# Editing a minibinder against Luteipulveratus nitroreductase

Target, nitroreductase from Luteipulveratus: MWQKANPRNITMAQWLPYFFVVLETTGRRTGEARQVPVARGPIEGDVAWLISVHGSHANYAHNIADDPRVRLRVGRNWRAGSARLEPMDPKILAMFSPFAKFGMRMTEHDPQLVRIDLDPR

Starting minibinder: MVKKIAKEFLDEFERILEAAKGGPIPDEELLDLIVEYIFKIYDEGRRNPEEWNEASNIIGIFFAFYQYIAEVPPEYESLQRLIKKARKLIQ

Structure prediction before any mutation:
């Protein structure tokens, strides 16, 4: 038996990069890297924004609270940075694509922003 | 045409969920179905540019299912509520 990279992360982010990126966090219980697809958000300079549709209830939100060091894959390129959850801000939300904003209508939780301060290139 | 594909997804998602009632939620099967239909909707919206905005919204709906199952421990009743909400938004 062999271990596999999460094939859904690779498939979605590789084939649909307009829609998805990969967020890597450190699992708070295991200390191991955990990679999940998230809706692509705006990147302005060294700041990337994502929406946690289910807010602080998402596993990756818990991981960020424990260890803010993350990596973000956009297309085929990884960038490291520090992440934190922030309350929803209409000015930032307006920069997201309609697809990402429309998905927020599905949650029973309070959506939150993820701010990633990317390390300098 | 994207609405027809979306309704097929919701029907199949619900069928799988109902078949699993009383047992564990079949997370991996549901996640695989979501990804399959995200690609189907994407392909349909690409082939039919007048449907692109609707296709994009539907992909957002489907990904909310994905995020719920993958990131929040899923509960049978919560998934049923997501199905109802998605049906309303897609109609």
């Amino acid at each position: 038996m062999w271990q596999k990279a999460n094939p859904r992360n690779i498939t979605m982010a590789q084939w649909l990069p307009y829609f998805f990126v990969v967020l890597e966090t450190t699992g708070r219980r295991t200390g191991e890297a955990r990679q999940v697809p998230v809706a692509r958000g705006p990147i302005e300079g060294d700041v990337a924004w994502l929406i946690s549709v289910h807010g602080s209830h998402a596993n990756y939100a818990h991981n960020i609270a424990d260890d803010p060091r993350v990596r973000l894959r956009v297309g085929r390129n990884w960038r490291a940075g520090s992440a934190r959850l922030e309350p929803m801000d209409p000015k930032i939300l307006a920069m997201f694509s309609p697809f990402a904003k429309f998905g927020m209508r599905m949650t029973e939780h309070d959506p939150q922003l993820v701010r990633i301060d990317l390390d300098p290139r | 045409m994207v609405k027809k594909i979306a309704k097929e997804f919701l029907d199949e998602f619900e069928r799988i969920l109902e078949a699993a009632k009383g047992g564990p939620i079949p997370d991996e099967e549901l996640l695989d179905l979501i990804v399959e239909y995200i690609f189907k909707i994407y392909d349909e919206g690409r082939r039919n540019p007048e449907e692109w905005n609707e296709a994009s919204n539907i992909i957002g709906i489907f990904f909310a299912f994905y995020q719920y199952i993958a990131e929040v421990p899923p509960e049978y009743e919560s998934l049923q509520r997501l199905i109802k909400k998605a049906r309303k938004l897609i109609q």

All structures and binding outcomes here are computed predictions, with no experimental measurement behind them.

## 1. Leu31→Trp

Which binds more tightly, the Leu31→Trp variant or its parent, the starting design?

Prediction: The parent. Leu31, in binder helix 2, rests against target Arg8, whereas tryptophan lies against target Trp2. Binder Glu28 also loses its salt bridge and hydrogen bond to Arg8. The bulky ring probably disturbs this patch more than new contacts elsewhere can repay, and the edit is dropped.

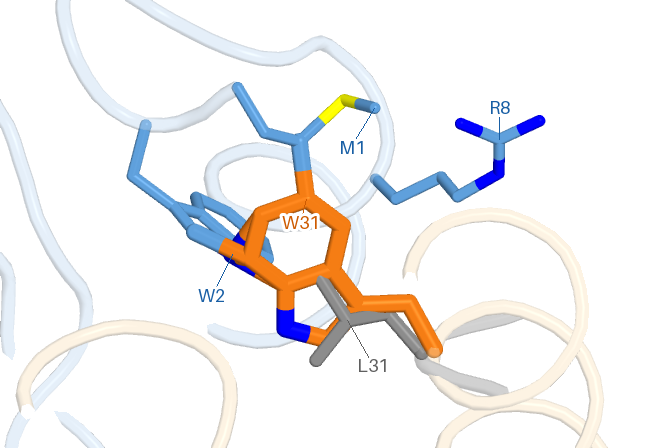
Leu31→Trp, with the old side chain gray, the new one orange and target Met1, Trp2 and Arg8 blue. In every panel, a dashed line is a polar contact in that particular model; some don't hold up in repeat predictions, and the text doesn't count them.

## 2. Gly60→Thr

Does Gly60→Thr reduce binding to the target?

Prediction: Yes, it does. Gly60, in binder helix 3, only grazes target Phe99 and Gly103. Threonine presses against Phe99 and hydrogen-bonds to its backbone, but binder Tyr68 loses its backbone hydrogen bond to target His54. Adding a side chain may nudge the helix out of place, so glycine stays.

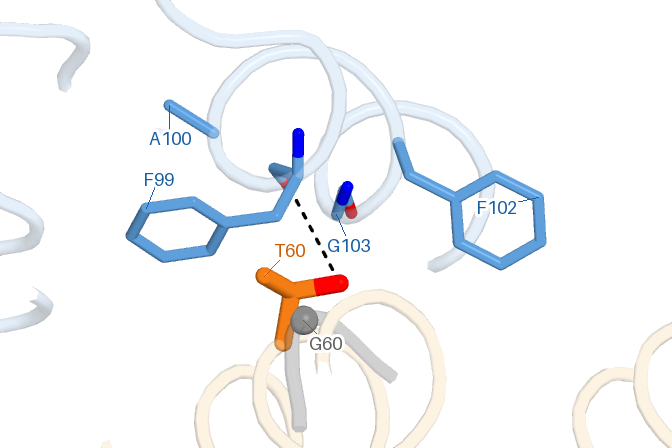
Gly60→Thr beside target Phe99, Ala100, Phe102 and Gly103.

## 3. Lys85→Tyr

Is the Lys85→Tyr variant a stronger or weaker binder than the parent?

Prediction: Neither; it is about on par. Both side chains reach from binder helix 4 to target Met106. Elsewhere, hydrogen bonds form to target Asn9 and the Met106 backbone, while one to target His54 and some packing disappear. These changes may cancel out, and lysine stays.

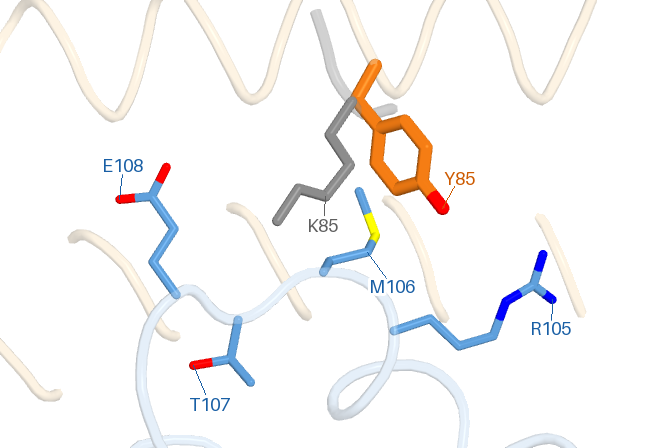
Lys85→Tyr with target Arg105, Met106, Thr107 and Glu108.

## 4. Tyr42→Phe

Compare the Tyr42→Phe variant with the parent: which binds more tightly?

Prediction: Neither; they look equivalent. Either ring, on binder helix 2, sits against target Leu16 and Phe19, suggesting that this hydrophobic contact has no need of the hydroxyl. The parent is retained.

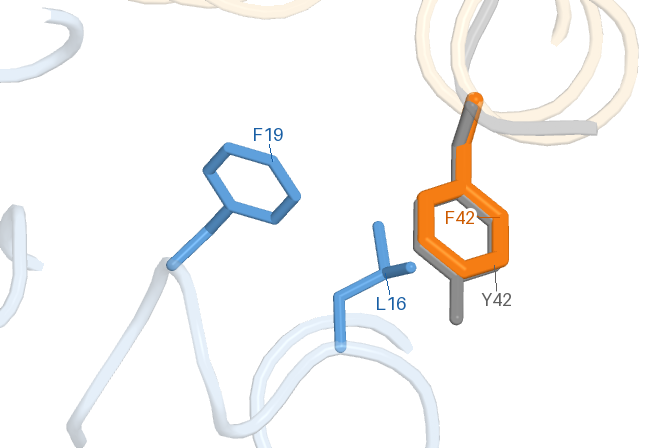
Tyr42→Phe beside target Leu16 and Phe19.

## 5. Leu82→Ser

Does Leu82→Ser reduce binding?

Prediction: No, it increases it. Leu82, in binder helix 4, lies against target Met106, which the small, polar serine hardly reaches. No new contact explains the gain, though less bulk may let Met106 settle better among the surrounding binder residues. This variant becomes the parent.

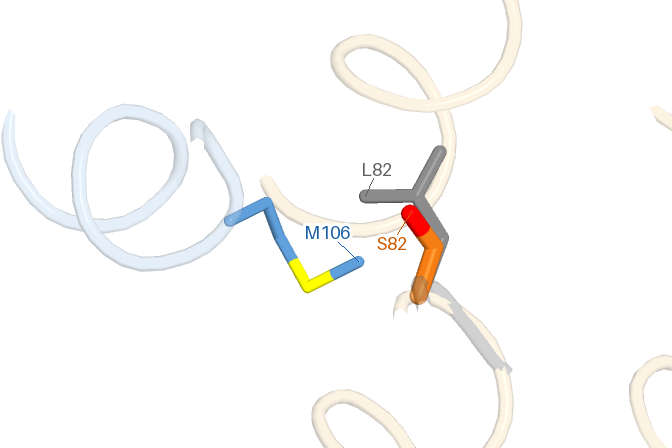
Leu82→Ser next to target Met106.

## 6. Leu31→Ile + Ile38→Leu + Gln67→Val

Does Leu31→Ile + Ile38→Leu + Gln67→Val make a stronger or weaker binder than the parent?

Prediction: Weaker. In binder helix 3, Gln67 hydrogen-bonds to the target's Tyr60 and Pro37 backbone; valine's side chain cannot, and leans on target His54 instead. In helix 2, residue 31 loosens its contact with target Arg8, residue 38 shifts from target Phe20 to Met12, and Glu28 loses its salt bridge. The lost polar contacts are a plausible cause, but no single edit can be blamed. All three are dropped.

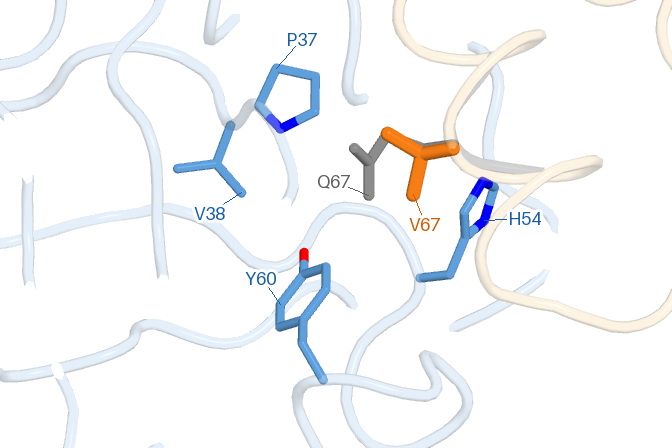
Gln67→Val among target Pro37, Val38, His54 and Tyr60.

## 7. Glu12→Lys

Which holds the target more tightly, the Glu12→Lys variant or the parent?

Prediction: The two look alike. Neither residue, in binder helix 1, makes lasting contact with the target, which probably explains why reversing the charge matters little. Binder Ser56 loses contact with target Phe19 at no apparent cost. Glutamate stays.

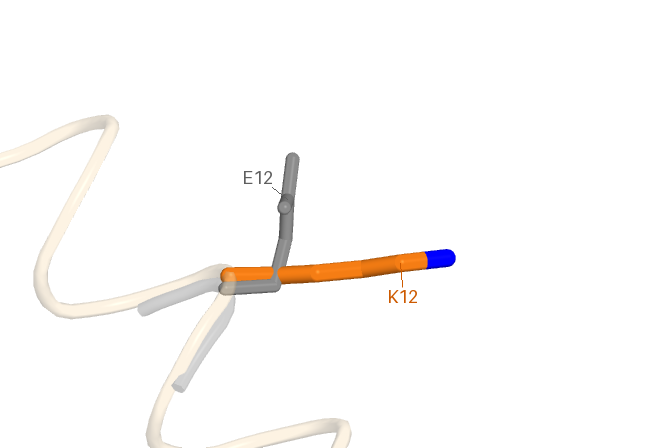
Glu12→Lys, with no target residue near enough to draw.

## 8. Ala86→Trp

Does Ala86→Trp weaken binding?

Prediction: Yes. Both residues touch target Met106 from binder helix 4. With tryptophan, binder Ile59 moves from target Phe99 to Phe20, and contacts appear at target Gly103 and Arg105. These shifts do not clearly explain the loss, though the large ring may crowd Met106. Alanine is kept.

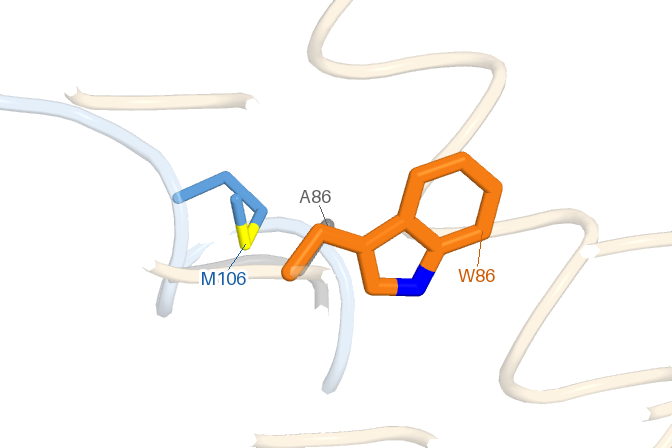
Ala86→Trp next to target Met106.

## 9. Phe63→Ala

Is the Phe63→Ala variant a stronger or weaker binder than the parent?

Prediction: Stronger. Phe63, in binder helix 3, contacts target Met12, Phe20, Pro37 and Val38. Alanine keeps only Phe20, and binder Ile59 shifts from target Phe99 to Phe20. The ring may have been too large for this spot, touching many residues while keeping the helix from seating well. Ala63 joins Ser82 in the new parent.

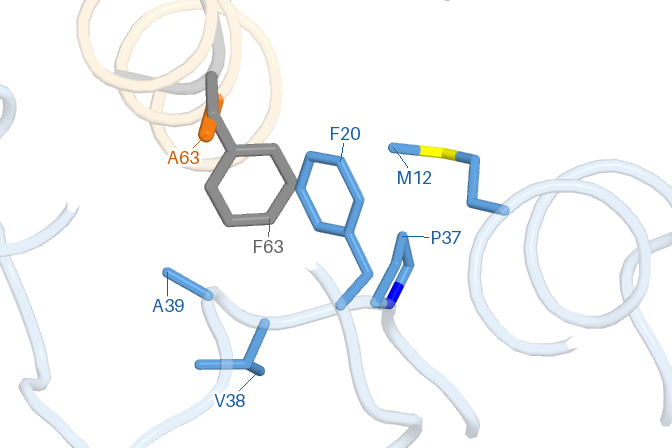
Phe63→Ala among target Met12, Phe20, Pro37, Val38 and Ala39.

## 10. Lys85→Arg

Compare the Lys85→Arg variant with the parent: which is the tighter binder?

Prediction: Neither has the edge. Arginine preserves the positive charge in binder helix 4 and the contact with target Met106, but lacks lysine's hydrogen bond to the target Thr107 backbone. That bond seems dispensable. The parent is unchanged.

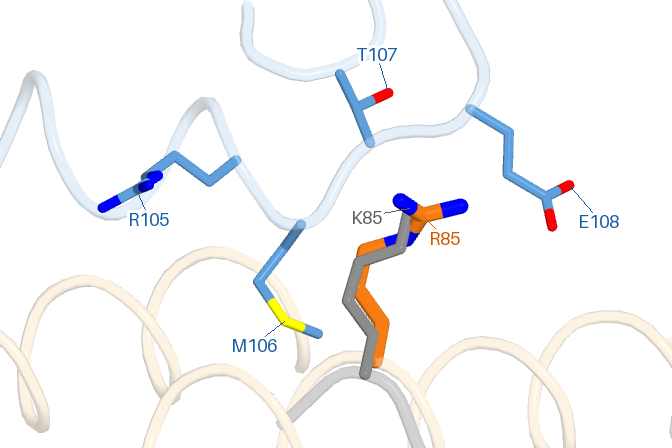
Lys85→Arg with target Arg105, Met106, Thr107 and Glu108.

## 11. Phe62→Leu

Does Phe62→Leu reduce binding?

Prediction: No, binding holds. Although binder helix 3 supplies much of the interface, neither residue here keeps in touch with the target, so a smaller hydrophobic side chain apparently serves equally well. The edit is not carried forward.

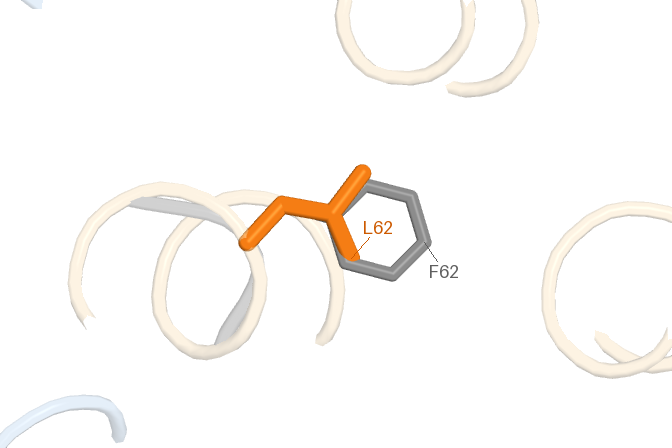
Phe62→Leu, with no target residue close enough to show.

## 12. Phe65→Met + Pro73→Gly + Lys85→Arg

Is binding stronger or weaker than the parent's with Phe65→Met + Pro73→Gly + Lys85→Arg?

Prediction: Stronger. Binder residues 65, in helix 3, and 85, in helix 4, still meet target Met106, while loop residue 73 has no stable target contact either way. The bond to the target Thr107 backbone goes, and binder Ala64 gains contact with target Gly103. Flexible methionine or a freer loop might improve the fit. Lys85→Arg alone was neutral, but neither other edit is isolated. All three enter the parent.

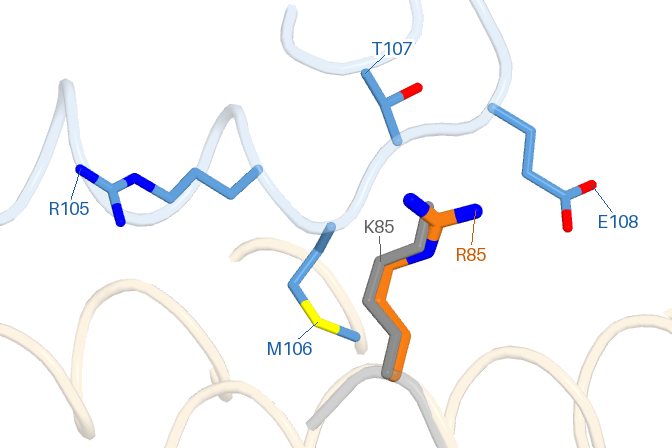
Lys85→Arg beside target Arg105, Met106, Thr107 and Glu108.

## 13. Glu28→Asp + Ser56→Ala + Arg85→Lys

Which binds more tightly, the parent or the Glu28→Asp + Ser56→Ala + Arg85→Lys variant?

Prediction: They look equivalent. In binder helix 2, the shorter acid still forms a salt bridge with target Arg8. Residue 56 in helix 3 still touches target Phe19, and residue 85 in helix 4 still touches target Met106. These conservative edits seem to preserve each role, and the parent stands.

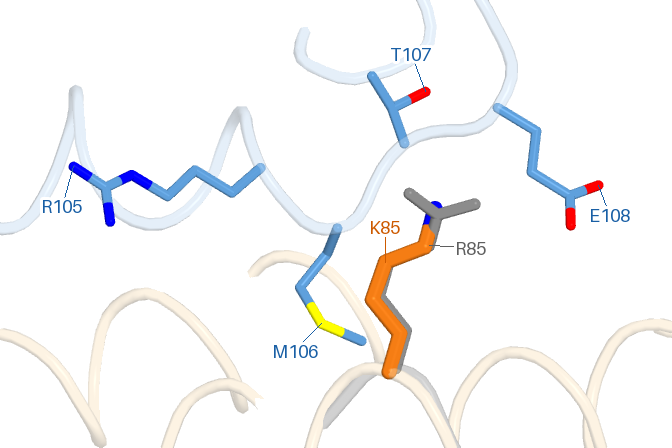
Arg85→Lys with target Arg105, Met106, Thr107 and Glu108.

## 14. Phe39→Tyr + Ala70→Thr + Glu71→Met

Does Phe39→Tyr + Ala70→Thr + Glu71→Met reduce binding?

Prediction: Yes, by a large margin. In binder helix 3, the Glu71 side chain forms a salt bridge with target Arg34 and hydrogen-bonds to the target backbone at Asn59 and Tyr60. Methionine loses these, keeping the packing and its own backbone bonds. Binder Gln67 and Tyr68 also lose hydrogen bonds to target Pro37 and His54, respectively.

Binder residue 70 only skims the target either way, while Tyr39 in helix 2 keeps its packing and adds a hydrogen bond to the target Thr11 backbone. Losing the carboxylate is the likeliest cause, though the edits are not tested separately. None is kept.

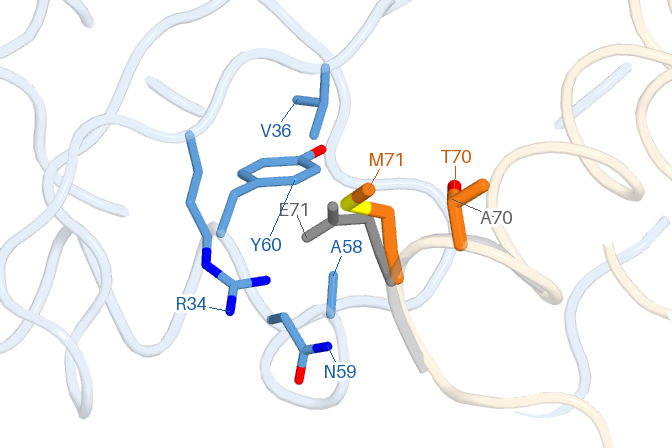
Glu71→Met + Ala70→Thr near target Arg34, Val36, Ala58, Asn59 and Tyr60.

## 15. Asn57→Asp

Is the Asn57→Asp variant a stronger or weaker binder than the parent?

Prediction: About the same. Both residues, in binder helix 3, rest against target Phe102. Their similar shape seems to count for more than the added charge. Asparagine stays.

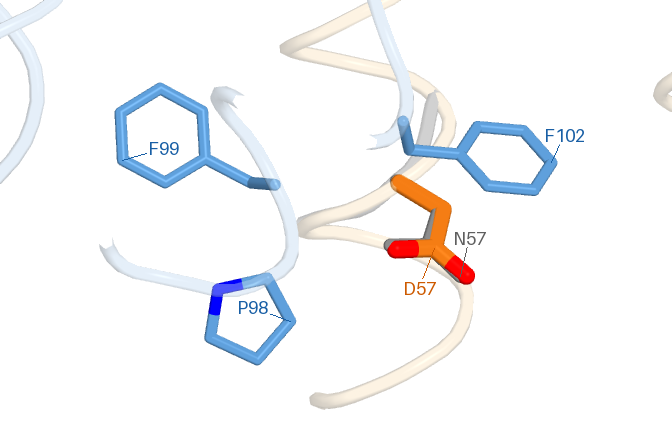
Asn57→Asp beside target Pro98, Phe99 and Phe102.

## 16. Ile59→Tyr

Compare the Ile59→Tyr variant with the parent: which binds more tightly?

Prediction: The parent does. Ile59, in binder helix 3, nestles against target Phe19 and Phe20. Tyrosine keeps Phe19 but exchanges Phe20 for target Phe99, and other binder residues lose packing against target Arg8, Phe19 and His57. Such scattered losses suggest that the larger ring shifts the binder. Isoleucine remains.

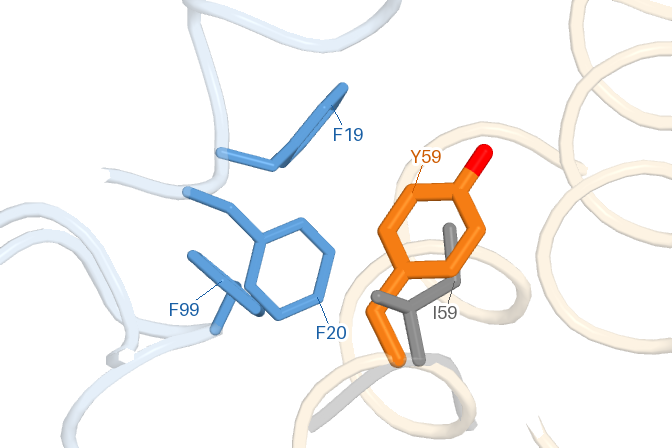
Ile59→Tyr among target Phe19, Phe20 and Phe99.

## 17. Arg15→Lys

Does Arg15→Lys weaken binding?

Prediction: No, it is essentially unchanged. The edit keeps a positive charge in binder helix 1, where neither residue has a persistent target contact. The parent is retained.

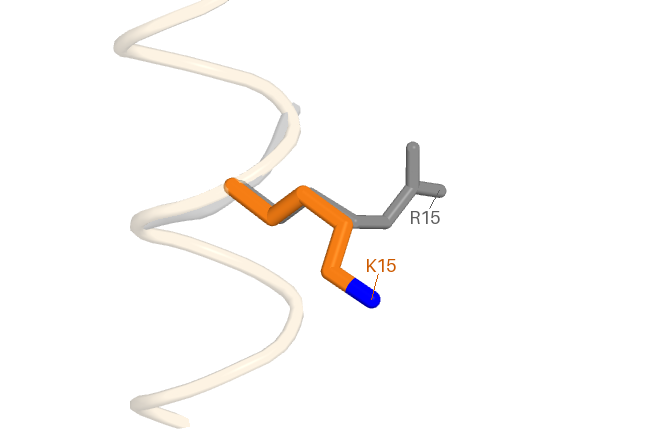
Arg15→Lys, with no target residue within drawing range.

## What does this target want from a binder?

The best design carries Phe63→Ala + Phe65→Met + Pro73→Gly + Leu82→Ser + Lys85→Arg. It is predicted to bind far better than the start, with a confidently modelled interface.

Final sequence: MVKKIAKEFLDEFERILEAAKGGPIPDEELLDLIVEYIFKIYDEGRRNPEEWNEASNIIGIFAAMYQYIAEVGPEYESLQRSIKRARKLIQ

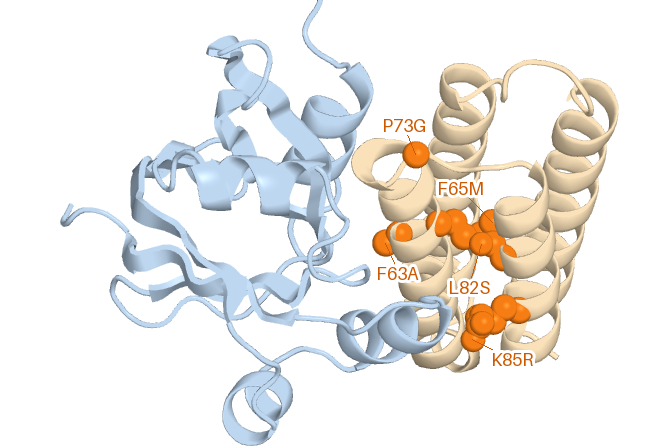
The final complex, with the target pale blue, the binder pale orange and side chains that differ from the start as orange spheres.

The predictions favor polar anchors on binder helix 3: Glu71 facing target Arg34 and the Asn59–Tyr60 backbone, Gln67 bonding to target Pro37 and Tyr60, and the Tyr68 backbone bonding to target His54. On helix 2, the best model has acids at 28 and 32, with Leu31, around target Arg8. Binder Phe39, Tyr42 and Trp52 cover the target's hydrophobic stretch from Trp15 to Phe19, with phenylalanine equally acceptable at 42.

They also favor restraint in size on the binder: isoleucine over tyrosine at 59, glycine at 60, alanine at 63, and small residues at 82 and 86 near target Met106. Binder position 85 accepts lysine, arginine or tyrosine. The changes to avoid, by these predictions, are extra bulk at binder positions 31, 59, 60 and 86 and, less certainly because those edits came in groups, nonpolar replacements for Gln67 or Glu71.